# Designing a minibinder against metallopeptidase ImmA

Target sequence: MNRNIKKIVSYYKRKTGTADPFAIADQLGILYQICDLQFEGCYMFLKNHRYIFINQSLSEHEQRLVMAHELGHALLHRKENCYFIRNQTLLLNSKKEIEANKFAMELLLPDSFLAEYRDFTIDQISRMTGYHQKLIELKIHN

Starting minibinder: QLSGGNLTPEQLKKLDEIADESSPEISDLPDELLRLRAERRRRAGGGSEEDEEPTEEELEVQRKHQEAIARMFRRFDEVLQ

This is the structural model for those sequences.
Amino acid sequence: MNRNIKKIVSYYKRKTGTADPFAIADQLGILYQICDLQFEGCYMFLKNHRYIFINQSLSEHEQRLVMAHELGHALLHRKENCYFIRNQTLLLNSKKEIEANKFAMELLLPDSFLAEYRDFTIDQISRMTGYHQKLIELKIHN
Amino acid sequence: QLSGGNLTPEQLKKLDEIADESSPEISDLPDELLRLRAERRRRAGGGSEEDEEPTEEELEVQRKHQEAIARMFRRFDEVLQ
């Protein structure tokens, strides 16, 4: 399972030539909007289109993390609506959310970055990258 | 209000119903925009889209699309309260 997500991320990076989740979505015909929401973001399958919605009040760094997470849903859970990101520390409560977080971390934290900082603790990597420690743990133990 | 927790099964069902009901209106408009942009490019002799301003028809479809999305999320807000 873990090896499957890493292979899937590698495939889409090669197919699109980028690790930018917004650029990947553009190339794959996945629609997205940054708009006024009461939650961080969601993924929906609406008729013939995959849609990602991201809260406009989030920082650009947070929007990029949410985009990578929802892109994971678009590619791994295509026909399922995933409506809500309440808190990134709570994103580990279901199998599908864990898979989307693994997808996001595989995309946003390349192995080369972690190799460069292999002597850093999880807490240090979390402070450096701005990602929650539980997300860093998903990547390291993937 | 979602105090410290996940969506209930009832909330999820209601959100699914709203998404299904909203889907036709929202999902047809991106295809319409692509068609209108292609028509505009043909009239300009195949010029770059970035060299041309959107038509009034394109702007109206964009407004309808954003309004349909806003209506869906206002209904979501009612469920999430």

All structures and effects on binding described here come from computation, not from measurement.

## L12Y, L15A and I69F

What do L12Y, L15A and I69F do together? They are expected to reduce affinity. Binder positions 12 and 15, in the first helix, still touch target Tyr83. In the second helix, Phe69 keeps target Phe53 and trades Gln33 for Met44, Leu46 and Tyr51. The binder shifts, and its Ser23 and Ile26 leave target Leu46. The larger ring may crowd this patch, though no change is tested alone.

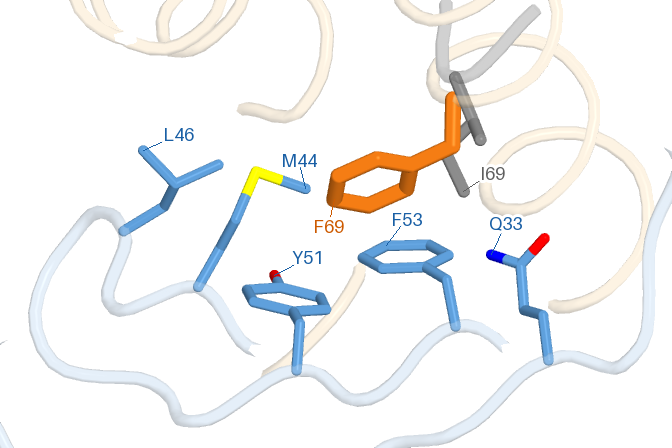
I69F beside target Met44, Leu46, Tyr51 and Phe53, with the old side chain gray, the new one orange and target residues blue. The close-ups each come from a single predicted structure, whose polar contacts are dashed; the discussion ignores those that don't recur across predictions.

## L12M, S23Y and M72S

How does the starting design fare with L12M, S23Y and M72S? It ranks far worse, with no reliable placement on the target. Originally, Leu12 touches target Tyr83, Ser23 lies against Leu46 and hydrogen-bonds to the Lys47 backbone, and Met72 covers Met44 and Phe53. Added bulk at 23 or lost hydrophobic cover at 72 could be responsible.

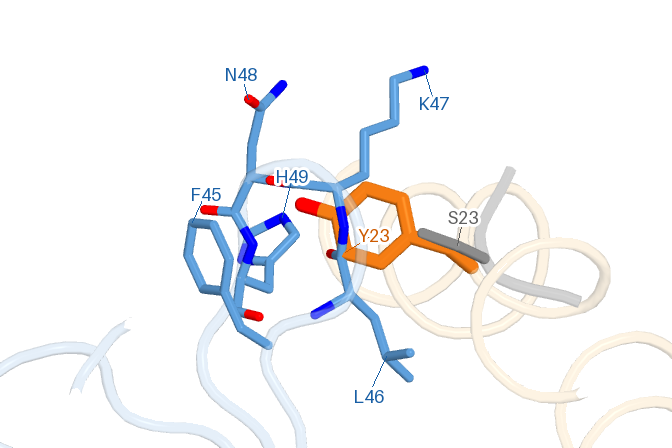
S23Y, laid onto the earlier pose, near target Leu46 and Lys47.

## D77E

Does D77E, a longer acid in the second helix, matter? Predicted affinity is about the same. Both side chains carry the same charge and rest against target Gln38, so Asp77 stays.

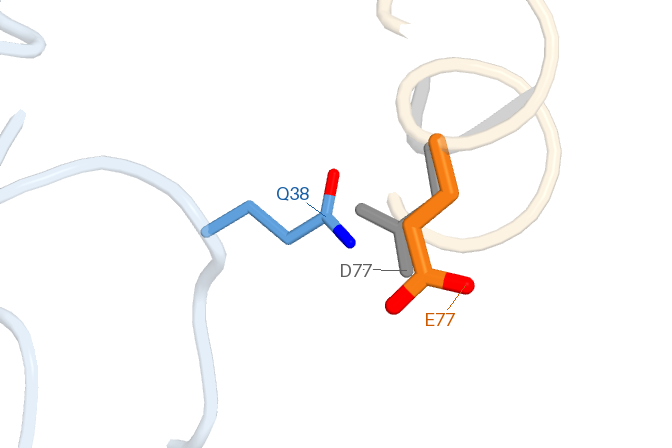
D77E beside target Gln38.

## A19Y

What follows from A19Y in the first helix? The design is much less likely to bind, by the model. Ala19 only grazes the target, whereas tyrosine contacts its Phe45, Leu46 and Asn81 and hydrogen-bonds to the Phe45 backbone. However, binder Ser27 loses its hydrogen bond to the target's Leu46 backbone, and binder Phe76 leaves target Phe39. The space probably suits a small residue.

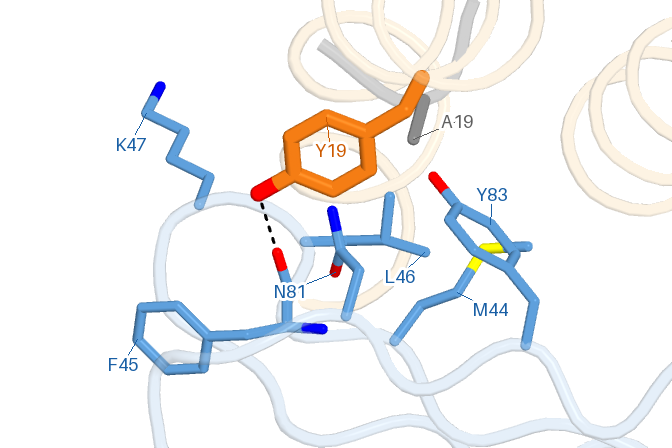
A19Y among target Phe45, Leu46 and Asn81.

## N6I, I69L and M72E

Where do N6I, I69L and M72E lead? They are expected to hurt badly, and the model finds no convincing pose. The binder's loop residue Asn6 has no steady contact to lose, but Ile69 and Met72 both cover target Phe53. A charge beside the target's nonpolar Met44 and Phe53 is a plausible but unproven cause.

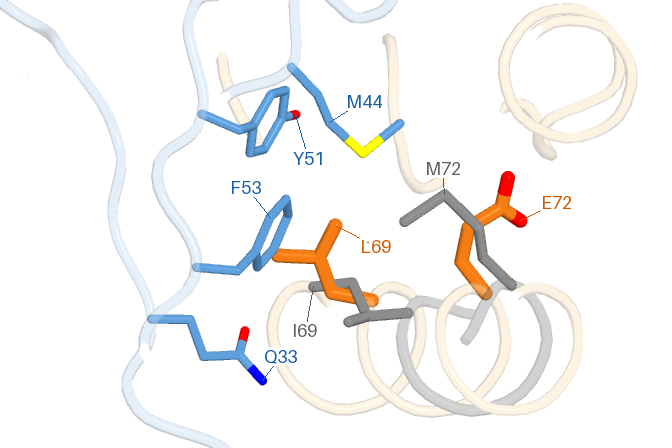
I69L and M72E near target Gln33, Met44 and Phe53.

## P30G

What does P30G do in the first helix? It is expected to enhance affinity, and this becomes the working design. Pro30 rests on target Leu31; glycine barely reaches it, but binder Leu34 now makes contact there. Proline strains helices, so removing it may let this stretch settle.

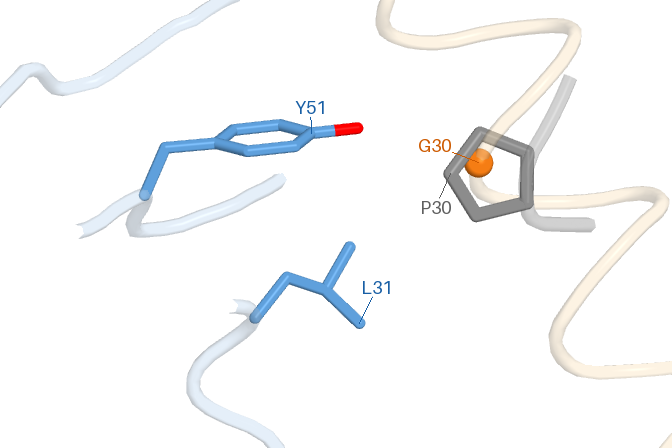
P30G near target Leu31 and Tyr51.

## S27D

How does the working design respond to S27D in the first helix? It is inferior by the score. Ser27 touches target Lys47 and hydrogen-bonds to the Asn48 backbone. Aspartate adds hydrogen bonds to the Lys47 backbone and Tyr51, but binder Asp28 loses its salt bridge to target Lys47, and binder His65 its hydrogen bond to Tyr51. The new bonds seem not to repay those displaced.

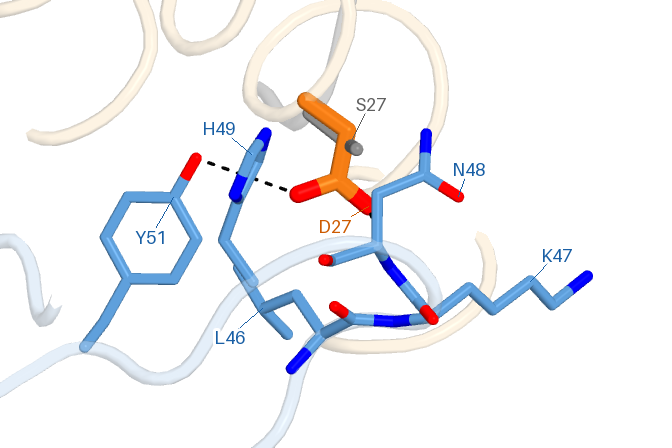
S27D among target Lys47, Asn48 and Tyr51.

## S3Q

Does S3Q, in the binder's opening loop, make a difference? The ranking hardly moves, and Ser3 stays. Serine only brushes target Phe84 and Arg86, and glutamine finds no steady partner.

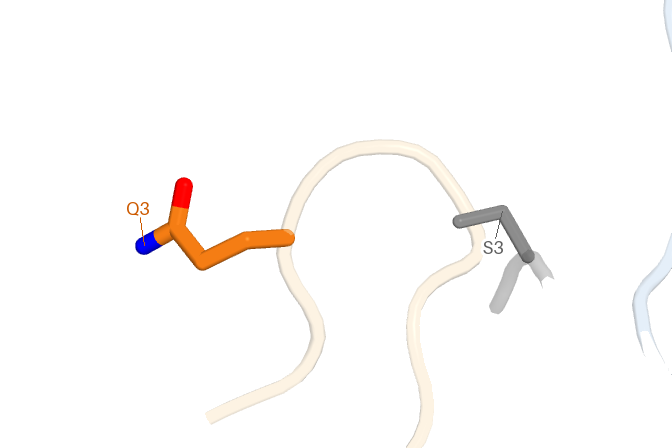
S3Q, with the old binder laid onto the new pose and no target residue close enough to draw.

## G47P

What about G47P, which should stiffen a binder loop? Expected affinity is essentially unchanged. Neither residue makes lasting contact with the target, and Gly47 is retained.

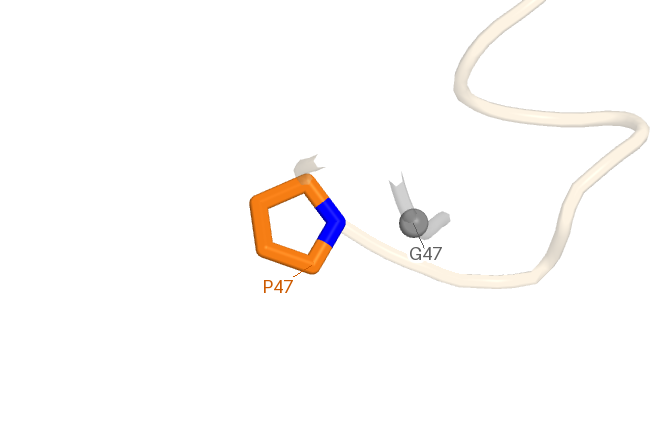
G47P, with no target residue near enough to show.

## S27W, F76V and D77S

What happens with S27W, F76V and D77S? The design ranks much worse and cannot be placed with confidence. Tryptophan puts a large ring where Ser27 meets the target's Lys47–Asn48 loop. Valine removes the ring that covers target Met44 and Tyr83, and serine shortens the side chain against Gln38. Crowding and lost packing may both contribute.

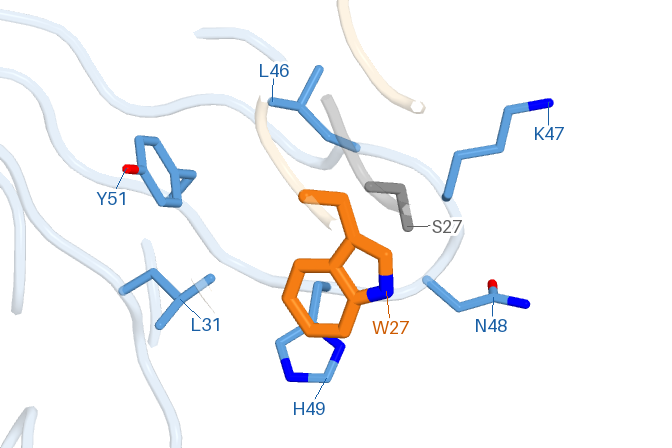
S27W near target Leu46, Lys47, Asn48 and His49.

## L7W, G30L and H65F

How do L7W, G30L and H65F fare? This design is more likely to bind, by the model, and becomes the working design with all three changes. In the opening loop, Leu7 touches target Tyr83 and Phe84; Trp7 instead contacts Phe39 and Ile85 and makes a backbone hydrogen bond to Gln88. Leu30 covers target Leu31, His49 and Tyr51, which glycine only skims. Phe65, in the second helix, stays against Tyr51 without histidine's hydrogen bond.

The binder shifts, bringing its Phe73 onto target Met44 and its Ile26 off Tyr51. Better hydrophobic coverage may explain the gain, but no single change can be credited.

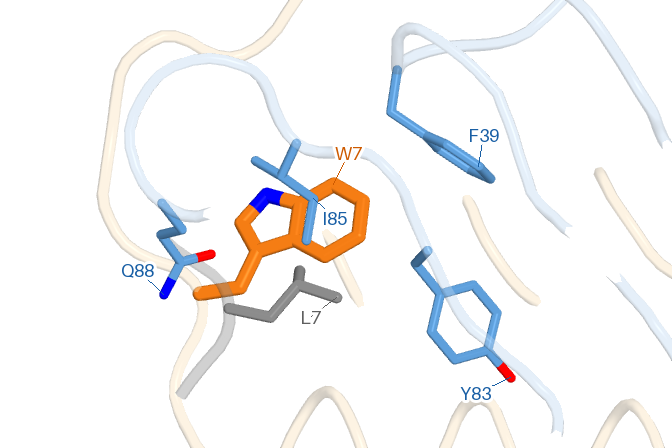
L7W near target Phe39, Ile85 and Gln88, with the old binder laid onto the new pose.

## F73L

What is the effect of F73L in the second helix? It is expected to reduce affinity. Phe73 spans target Leu37, Cys42, Met44 and Phe53, while leucine keeps only Leu37. This hydrophobic patch appears to need the ring's reach.

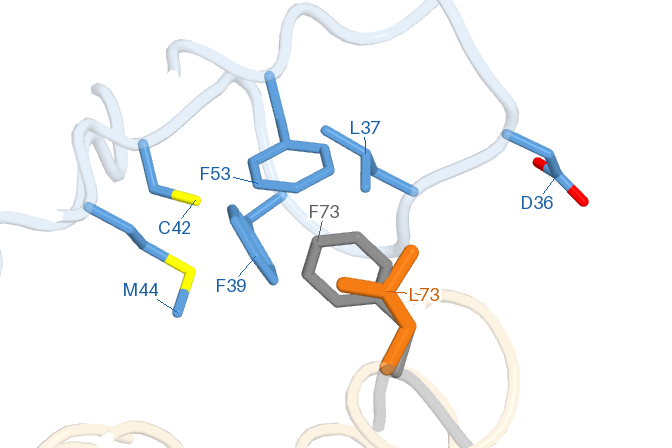
F73L among target Leu37, Cys42, Met44 and Phe53.

## D16L

How does D16L, in the first helix, compare? It ranks worse. Asp16 hydrogen-bonds to target Tyr83, which leucine's side chain cannot do; it settles against Cys82 and Phe84 instead. As the pose shifts, binder Leu15 leaves target Tyr83 and binder Phe73 leaves Met44. The polar contact may help hold the helices in position.

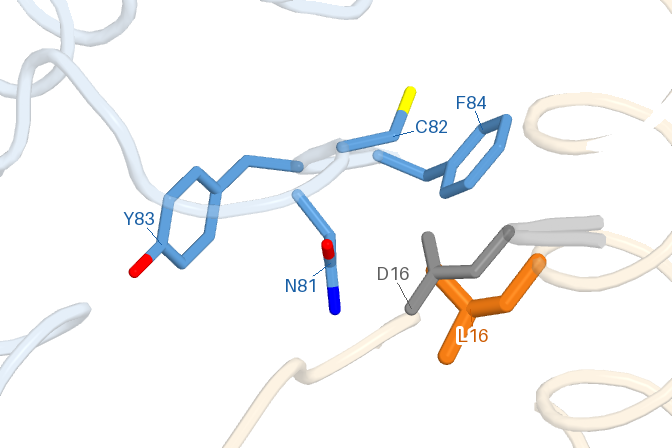
D16L near target Cys82, Tyr83 and Phe84.

## L15I, L30H and F65V

What comes of L15I, L30H and F65V? The design is far inferior by the score. Ile15 still touches target Tyr83. His30 keeps target Leu31 and Tyr51 but loses His49, and Val65 no longer reaches Tyr51. Thinner hydrophobic cover around Tyr51 is a likely contributor, though the effects cannot be separated.

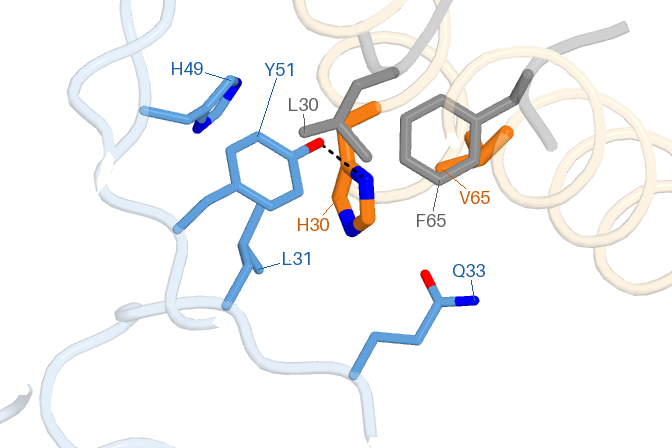
L30H and F65V near target Leu31, His49 and Tyr51.

## N6L, W7P and S27D

How do N6L, W7P and S27D act together? They are expected to hurt. Leu6 gains contact with target Leu90 and Asn93, but Pro7 gives up tryptophan's hold on Phe39, Ile85 and Gln88. Asp27 again hydrogen-bonds to target Tyr51 and the Asn48 backbone, and again binder Asp28 loses its salt bridge to target Lys47. Either loss could matter.

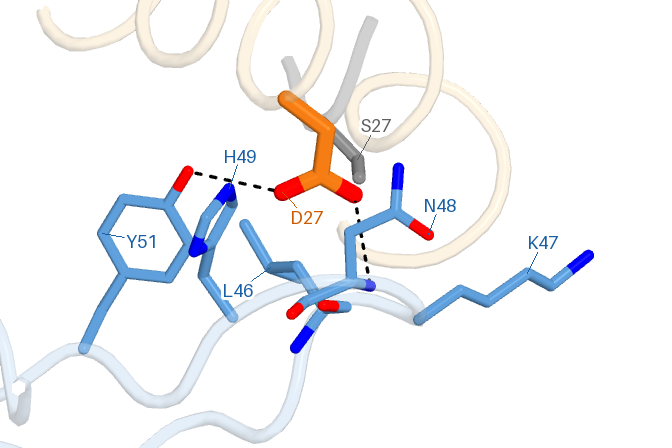
S27D beside target Lys47, Asn48 and Tyr51.

## Q66E, F76Y and L80F

What do Q66E, F76Y and L80F bring to the second helix? The model makes binding far less likely. Glu66 loses glutamine's faint contact with target Gln33. Tyr76 gains a hydrogen bond to target Tyr83 but leaves Met44, and Phe80 meets Ile85 in place of leucine's partner, Phe39. Binder Phe73 also leaves Met44, and Asp77 leaves target Gln38. The extra bulk may unseat the helix.

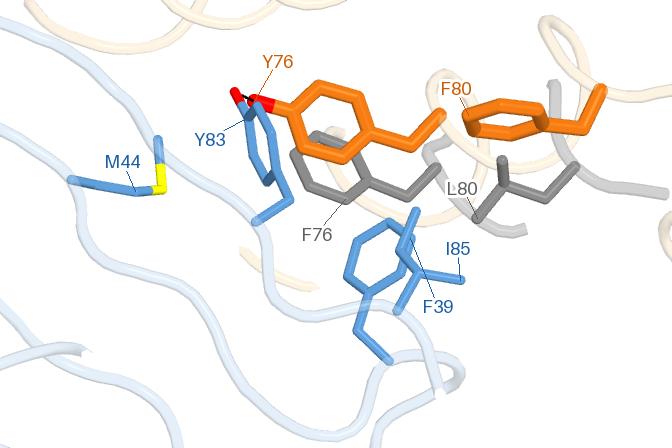
F76Y and L80F among target Phe39, Met44, Tyr83 and Ile85.

## S23P

What does S23P do within the first helix? It is expected to reduce affinity sharply. Ser23 now only grazes the target, whereas proline presses against its Met44 and Leu46. Binder Phe73 and Phe76 both lose Met44, and Asp16 loses its hydrogen bond to target Tyr83. Proline may distort the helix and displace more useful contacts.

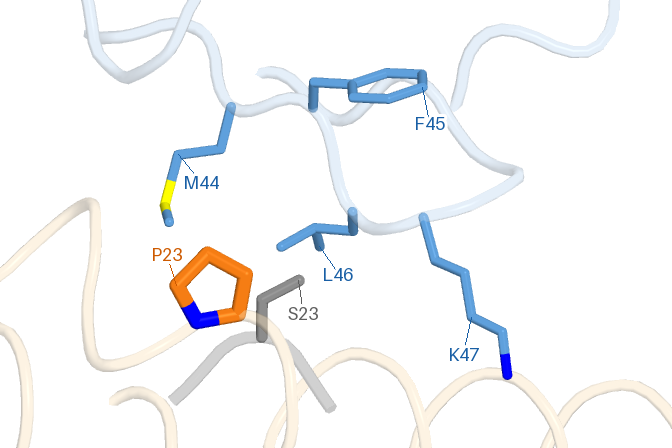
S23P near target Met44 and Leu46.

## What this target wants

The best design carries L7W, P30L (by way of glycine) and H65F. It ranks better than the start, and its interface is predicted with confidence.

Final minibinder: QLSGGNWTPEQLKKLDEIADESSPEISDLLDELLRLRAERRRRAGGGSEEDEEPTEEELEVQRKFQEAIARMFRRFDEVLQ

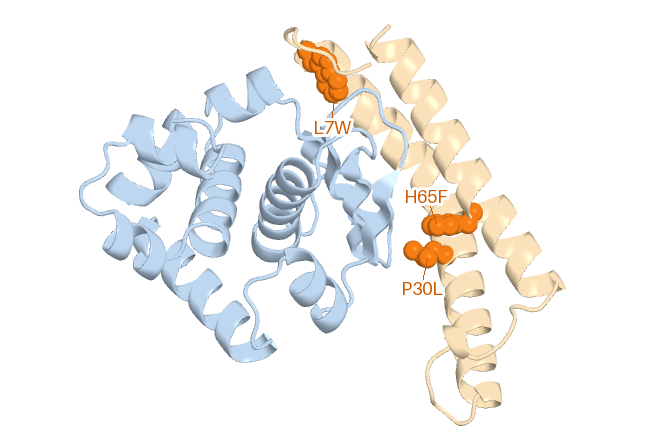
The whole final complex, with the target pale blue, the binder pale orange and side chains that differ from the start as orange spheres.

The predictions favor a hydrophobic face on the second helix, where binder Ile69, Met72, Phe73, Phe76 and Leu80 cover target Phe39, Met44 and Phe53. The case for a ring is clearest at 73. Binder Leu30 and Phe65 extend the cover to target Tyr51, and Trp7 reaches Phe39 and Ile85, although these three are supported only as a group.

On the first helix, the predictions favor small residues at 19 and 23, serine at 27, and polar links from binder Asp16 to target Tyr83 and from binder Asp28 to target Lys47. They disfavor proline at 23 or 30, aspartate at 27 and, less certainly, polar residues at 72. Binder positions 3, 47 and 77 tolerate the single changes tried. Above all, avoid new contacts that displace the packing on target Met44 or break those polar links.